# Editing a nanobody against a DUF7674 domain-containing protein

Target sequence: MLPDAKIPLLIAQQIPALSPGMEQTGPVTQTIRTFTAYTKQLINKGQLQEVKKCFSMAGVLYRNGSTLLKNAIEDVFLYSISPFLEAQQYIKESLPQSLKHLRNQHLKNTLC

Starting nanobody, with residues numbered sequentially along the chain: EVQLVESGGGLVQAGGSLRLSCVASGIGANLDLMAWYRQPPGNERDWVATIAGSTTFYADSVKGRFTVSRDNAKNTLYLQMNSLEPEDTATYYCWDLWQGIWGQGTLVTVSS

Predicted starting complex, target first:
């Protein structure tokens, strides 16, 4: 399990454009909010290669993170990204399989 | 298509040292975001260390005793284990966080 305190440094190392937003402040959920906002900006700009990297990073964080980090990926990242996936099928194809599975479970739960 | 092969495990006395190797092969193999995990007999896999670019993170239980390093020319990840204790007995795995793949593991047994 990756330690929550190191998540901002890990993200900044792998996605340097996020370095200014990854100064160590607050809980890991705030880190994920910043990461999510950046990902949405990339989607809006149509920068698909960078979007794919962000989706892959979300998969890494979900597979290797604490329960708190996994919940943040689920409740913040996937929740915020889902409208873009519904509108743009080619972005949906860029999700890692673990996140595709999790999103499918959310869709089943919300169709009640 | 990326494959990971661990080696260097064996029987060692408490207080001794071992160096584990993880050789990455296949098209697209790289060592940019890698981890070491261990699975003690009859237990779950535990995170040991992560290397992300030039930055390393360690579990508290191994900090100061274990060192992760990388030789990109040989596509090899190393785990230097010093001051080994019987509780370090486990099968050690390397993990490619980007690809989501494991090696087959190498057994380390630390006798008292």
């Amino acid at each position: 399990m990756l330690p929550d305190a190191k998540i901002p440094l890990l993200i900044a190392q792998q996605i340097p454009a996020l370095s200014p937003g990854m100064e160590q402040t607050g809980p890991v959920t705030q880190t994920i909010r910043t990461f999510t906002a950046y990902t949405k900006q990339l989607i809006n700009k149509g920068q698909l290669q960078e979007v794919k990297k962000c989706f892959s990073m979300a998969g890494v964080l979900y597979r290797n993170g604490s329960t708190l980090l996994k919940n943040a990926i689920e409740d913040v990242f996937l929740y915020s990204i889902s409208p873009f996936l519904e509108a743009q099928q080619y972005i949906k194809e860029s999700l890692p399989q673990s996140l595709k599975h999790l999103r499918n479970q959310h869709l089943k739960n919300t169709l009640c | 298509e990326v494959q990971l092969v661990e080696s260097g495990g064996g029987l060692v006395q408490a207080g001794g040292s071992l160096r584990l190797s993880c050789v990455a092969s296949g098209i697209g193999a790289n060592l940019d975001l890698m981890a070491w995990y261990r699975q003690p007999p009859g237990n779950e896999r535990d995170w040991v260390a992560t290397i992300a670019g030039s930055t390393t993170f360690y579990a508290d239980s191994v900090k100061g005793r274990f060192t992760v390093s990388r030789d990109n020319a040989k596509n090899t990840l190393y785990l230097q284990m010093n001051s080994l204790e019987p509780e370090d007995t486990a099968t050690y795995y390397c993990w490619d966080l980007w690809q989501g793949i494991w090696g087959q593991g190498t057994l380390v047994t630390v006798s008292s």

All structures and binding changes described here came from computational prediction, and none was measured in the lab.

## 1. Ala52Tyr and Leu97Val

The first variant combined Ala52Tyr in the nanobody's CDR2 with Leu97Val in CDR3. The starting design, which served as the reference, had no reliable docking position, so neither old residue had defined contacts.

The variant underperformed in silico and was dropped. Its placement was also uncertain, leaving no contacts to explain the result.

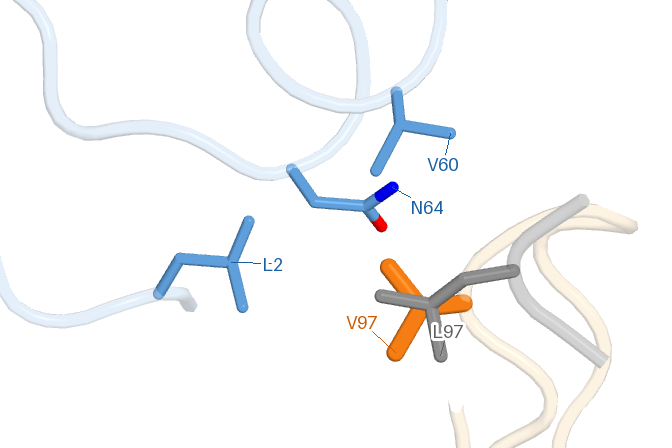
Leu97Val is shown with the old side chain in gray, the new one in orange and target Leu2, Val60 and Asn64 in blue. These views use one predicted model apiece and draw its polar contacts as dashes; some don't hold up in repeat predictions, and the text doesn't count them.

## 2. Gly100Asp

This edit gave CDR3 an acidic side chain in place of Gly100, which had no assignable partner.

In silico, the variant outperformed the start by a wide margin and became the reference. Asp100 formed a salt bridge with target Arg63, on a helix. Pairing a short carboxylate with that positive charge probably helped anchor the loop.

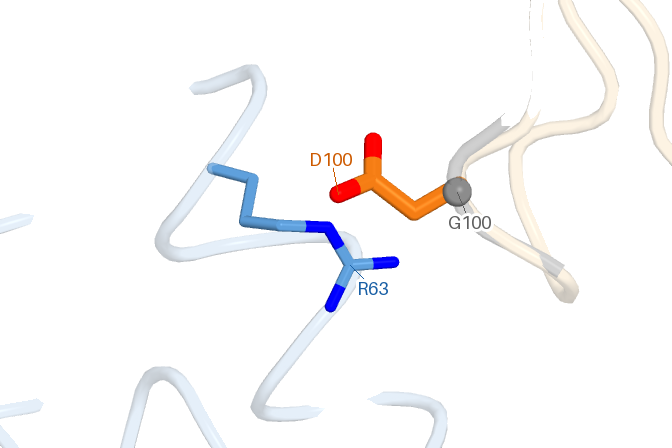
Gly100Asp is shown with target Arg63.

## 3. Phe57Tyr

Phe57Tyr added a hydroxyl to a CDR2 ring that rested against target Lys6, Leu9 and Leu10.

The variant badly underperformed in silico and was discarded. It could no longer be placed reliably. The hydroxyl may have been too polar or too bulky for a largely hydrocarbon patch.

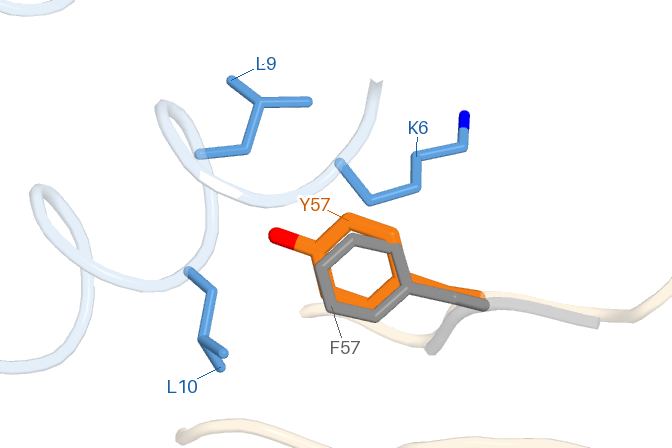
Phe57Tyr is shown with target Lys6, Leu9 and Leu10.

## 4. Trp98Leu

Leucine replaced CDR3's Trp98, which hydrogen-bonded to target Gln14 and also contacted Lys53, Ser56, Met57 and Val60.

This variant underperformed heavily in silico, so Trp98 stayed. No dependable binding mode emerged. Leucine has neither a broad ring nor a side-chain hydrogen-bond donor, and this site probably called for one or both.

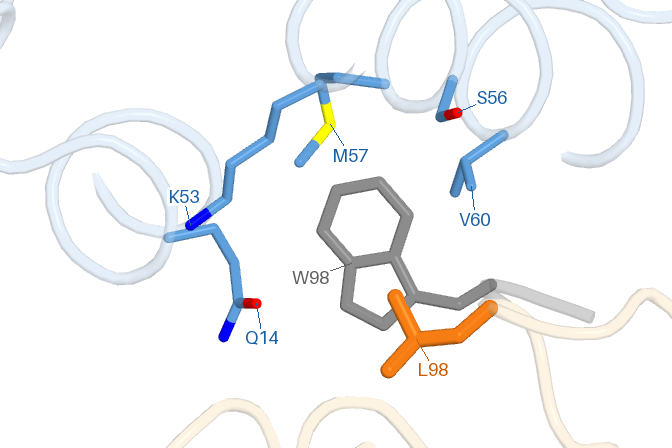
Trp98Leu is laid onto the earlier design's pose, with target Gln14, Lys53, Ser56, Met57 and Val60.

## 5. Thr55Leu

In CDR2, Thr55 lay against target Leu9. The edit made it a larger, fully nonpolar leucine.

The variant outperformed the reference in silico and replaced it. Leu55 still touched Leu9, so the likely gain was a better hydrophobic match with the same partner.

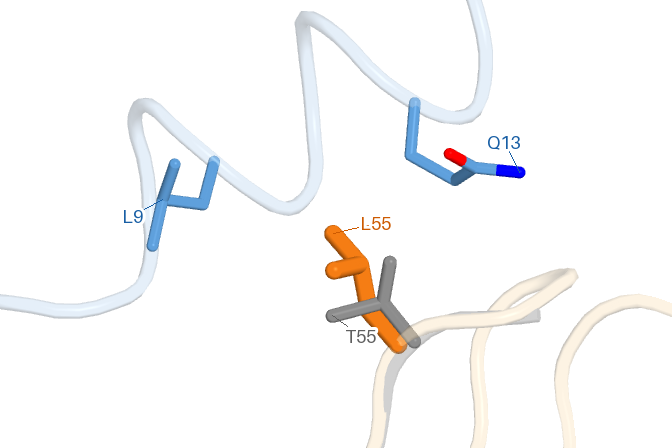
Thr55Leu is shown with target Leu9 and Gln13.

## 6. Gly53Pro

Proline was substituted for CDR2's Gly53, which only grazed target Gln13 and Gln14.

The result underperformed sharply in silico and was not kept. Pro53 made the same faint contacts, but the nanobody's Leu33 lost touch with target Leu10. Proline's restricted backbone may have reshaped the loop and disturbed neighboring packing.

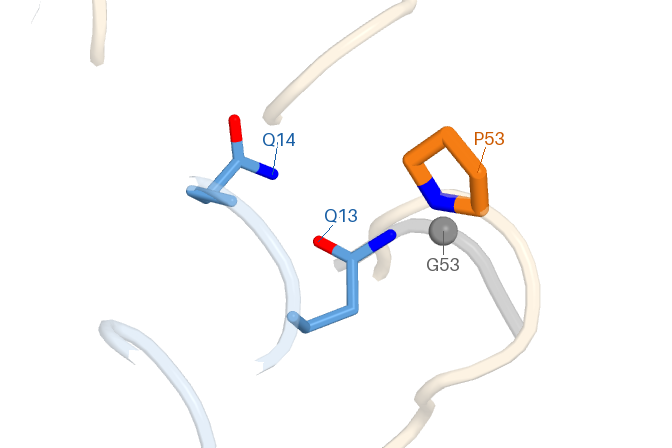
Gly53Pro is shown with target Gln13 and Gln14.

## 7. Ser54Thr

Ser54Thr added a methyl group to a CDR2 residue that brushed target Gln13.

The variant roughly matched the reference in silico, and serine was retained. Thr54 stayed at the fringe of Gln13, where the extra methyl apparently had little to engage.

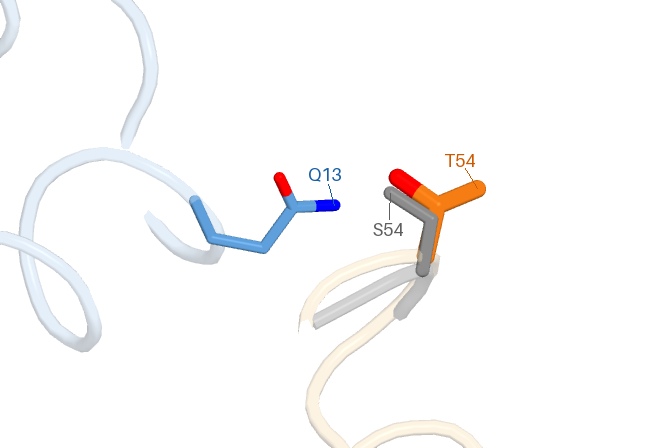
Ser54Thr is shown with target Gln13.

## 8. Asp100Trp

Tryptophan took the place of Asp100, the CDR3 residue salt-bridged to target Arg63.

In silico it underperformed severely, and the reference stood. The nanobody's position became uncertain. Although aromatic rings can stack against arginine, this bulky, neutral one seemed a poor substitute for the charge pair.

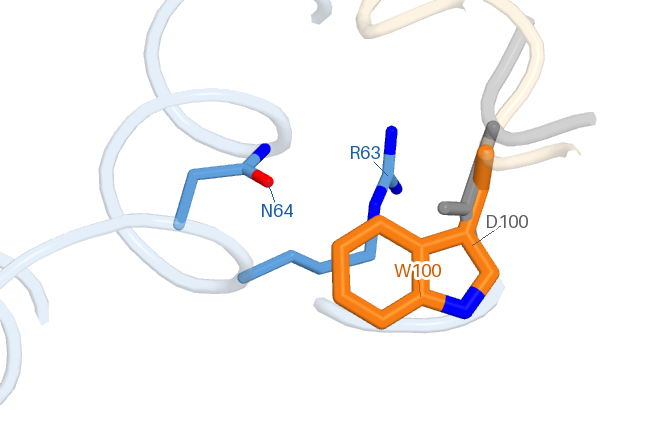
Asp100Trp is shown with target Arg63 and Asn64.

## 9. Ala52Val

This edit enlarged CDR2's Ala52, which was in light contact with target Gln13 and Gln14.

The variant underperformed by a large margin in silico and was set aside. It had no trustworthy placement. Valine's branched side chain may have crowded the target helix, suggesting that a light contact need not mean spare room.

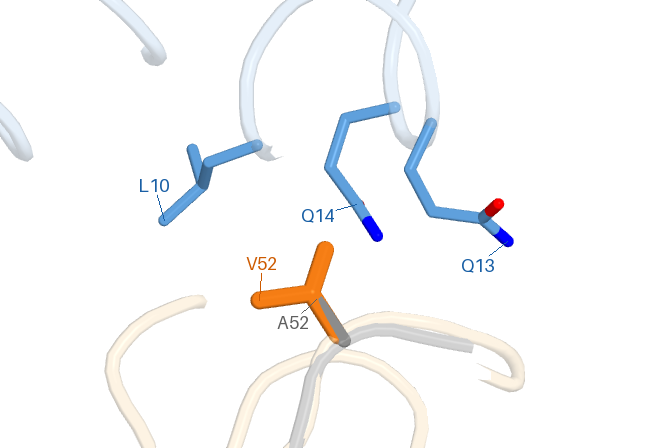
Ala52Val is laid onto the earlier design's pose, with target Leu10, Gln13 and Gln14.

## 10. Asp100Ile

Asp100Ile put a branched hydrocarbon at the CDR3 position that paired with target Arg63.

It strongly underperformed in silico, leaving Asp100 in place. Ile100 still touched Arg63, and the nanobody's Leu97 gained contact with target Val60, but the salt bridge was gone. Nonpolar packing apparently could not make up for it.

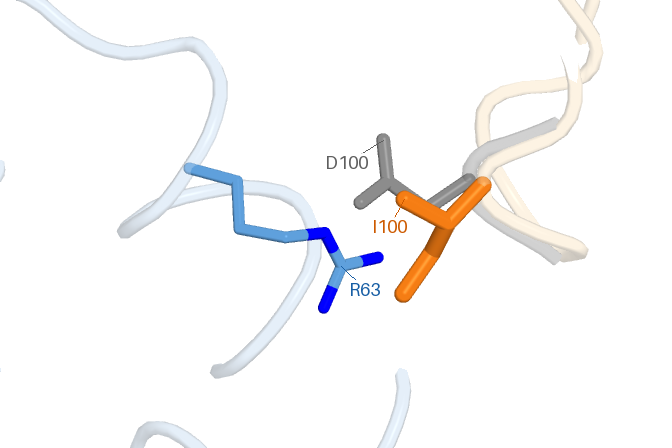
Asp100Ile is shown with target Arg63.

## 11. Thr50Tyr and Asp100Trp

Two large aromatics were introduced together. In CDR2, Thr50 had contacted target Leu2, while CDR3's Asp100 had held the salt bridge to target Arg63.

The pair greatly underperformed in silico, and neither edit was kept. No reliable arrangement of the complex was found. Asp100Trp alone had behaved similarly, so little could be learned about Tyr50 except that it offered no rescue.

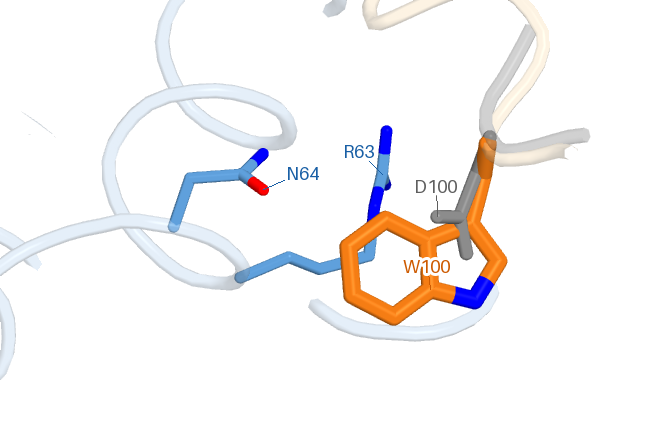
Asp100Trp is shown with target Arg63 and Asn64.

## 12. Trp98Tyr and Gln99Lys

Both edits fell in CDR3. Trp98 hydrogen-bonded to target Gln14 and lay against Lys53, Ser56, Met57 and Val60, whereas Gln99 had no consistent partner.

This variant outperformed the reference in silico, and both edits were carried forward. Tyr98 preserved the tryptophan's contacts and added a backbone hydrogen bond to target Arg63, while the nanobody's Leu97 gained contact with target Val60. The smaller ring may have let the loop settle closer. Lys99 made no lasting contact, but the two edits' contributions could not be separated.

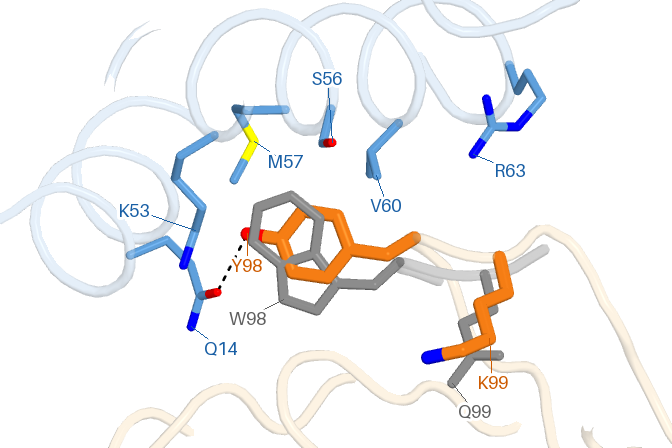
Trp98Tyr and Gln99Lys are shown with target Gln14, Lys53, Ser56, Met57, Val60 and Arg63.

## 13. Phe57Ile

Isoleucine replaced CDR2's Phe57, which in the current reference touched target Leu2, Pro3 and Lys6.

The variant performed about on par in silico and was not adopted. Ile57 kept Pro3 and Lys6 but lost Leu2, and the nanobody's Leu33 parted from target Leu10. Set beside the tyrosine result, this suggested that nonpolar character mattered more here than a ring.

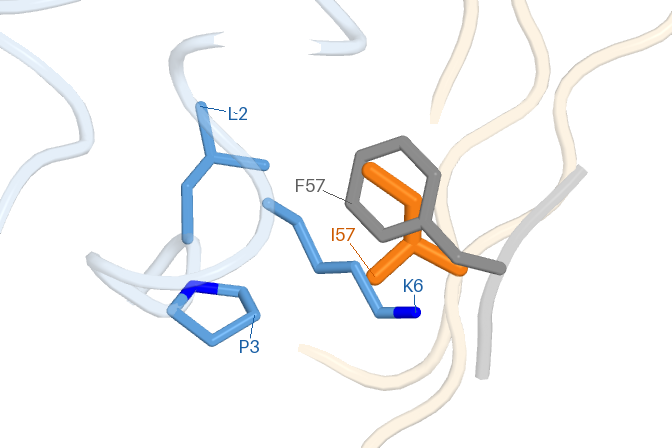
Phe57Ile is shown with target Leu2, Pro3 and Lys6.

## 14. Leu33Val

Leu33Val shortened a CDR1 side chain that spanned target Leu10 and Val60.

The variant drastically underperformed in silico, so leucine remained. Its docking was unresolved. Valine may have been too short to fill the space between these hydrophobic residues, although the lost Leu10 contact in variant 13 had cost little.

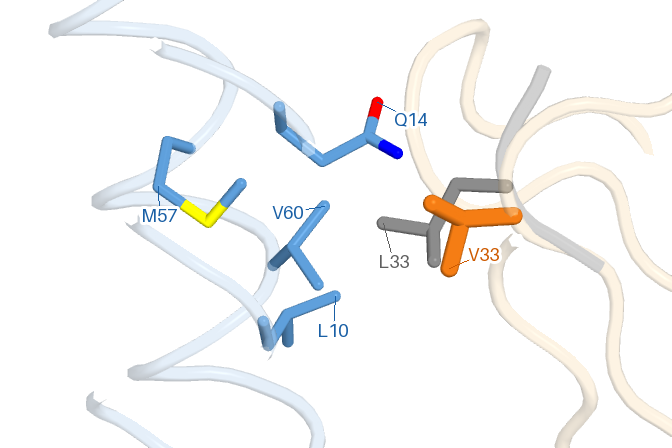
Leu33Val is shown with target Leu10, Gln14, Met57 and Val60.

## 15. Ala52Ser and Asp100Thr

Small hydroxyl-bearing residues replaced CDR2's Ala52, now resting against target Gln14, and CDR3's Asp100, the salt-bridge partner of target Arg63.

Together they underperformed in silico and were dropped. Ser52 hydrogen-bonded to Gln14, while Thr100 touched Arg63 without a salt bridge. Target Asn64 traded its hydrogen bond with the nanobody's Tyr37 for one with Trp95, and the nanobody's Leu97 picked up target Leu2 and Asn64. The missing charge plausibly outweighed these additions, though neither edit was tested alone.

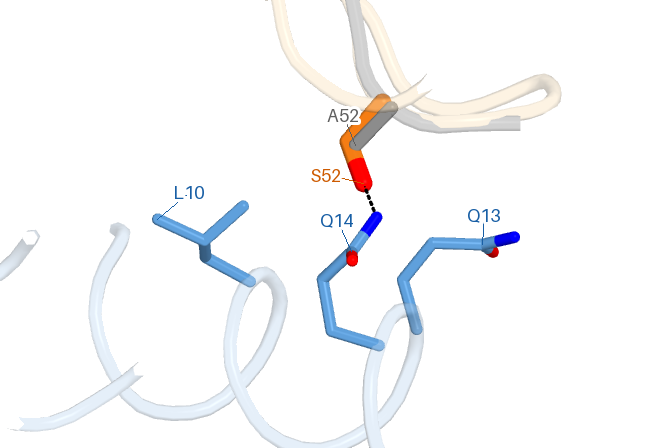
Ala52Ser is shown with target Leu10, Gln13 and Gln14.

## 16. Tyr98Trp and Asp100Glu

This variant restored tryptophan at CDR3 position 98 and lengthened the acid at 100. Tyr98 had hydrogen-bonded to target Gln14 and, through a backbone bond, to Arg63, while contacting Lys53, Ser56, Met57 and Val60. Asp100 had paired with Arg63.

The combination underperformed markedly in silico and was not retained. Trp98 kept the side-chain contacts and Glu100 kept the salt bridge, but nanobody positions 97 and 98 both lost their backbone hydrogen bonds to Arg63. The nanobody's Phe57 also lost target Leu2. The larger residues may have displaced the loop, with the share due to each unknown.

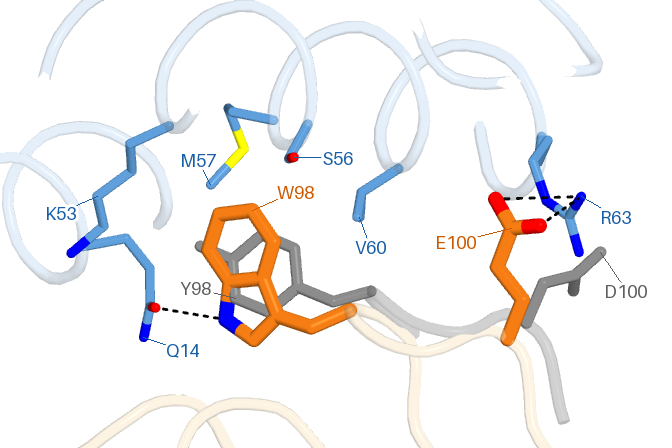
Tyr98Trp and Asp100Glu are shown with target Gln14, Lys53, Ser56, Met57, Val60 and Arg63.

## The best design and what the target favors

Variant 12 was the best overall, carrying Thr55Leu, Trp98Tyr, Gln99Lys and Gly100Asp. It far outperformed the start in silico and had a confidently predicted interface.

Final sequence: EVQLVESGGGLVQAGGSLRLSCVASGIGANLDLMAWYRQPPGNERDWVATIAGSLTFYADSVKGRFTVSRDNAKNTLYLQMNSLEPEDTATYYCWDLYKDIWGQGTLVTVSS

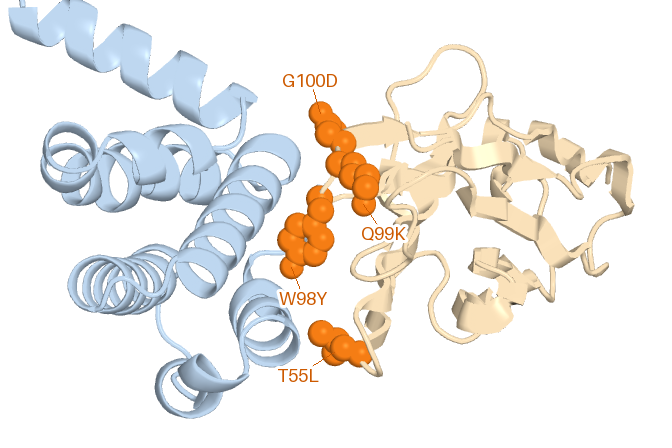
The whole final complex is shown with the target in pale blue, the nanobody in pale orange and side chains that differ from the start as orange spheres.

The predictions favored a CDR3 anchored on target Arg63, through a salt bridge from Asp100 and backbone hydrogen bonds at positions 97 and 98. Position 98 suited an aromatic that could hydrogen-bond to target Gln14 while covering Lys53, Ser56, Met57 and Val60, with tyrosine, alongside Lys99, doing best.

Nonpolar side chains were preferred around that anchor: Leu33 against target Leu10 and Val60, Leu55 against Leu9, Leu10 and Gln13, and phenylalanine or isoleucine at 57 against Pro3 and Lys6. Two unedited framework residues completed the modelled interface, with Trp47 covering target Met1, Leu2 and Pro3, and Tyr37 hydrogen-bonding to Asn64.

The predictions argued against neutral residues at nanobody position 100, added bulk at 52, proline at 53, tyrosine at 57, leucine at 98 and a shorter side chain at 33.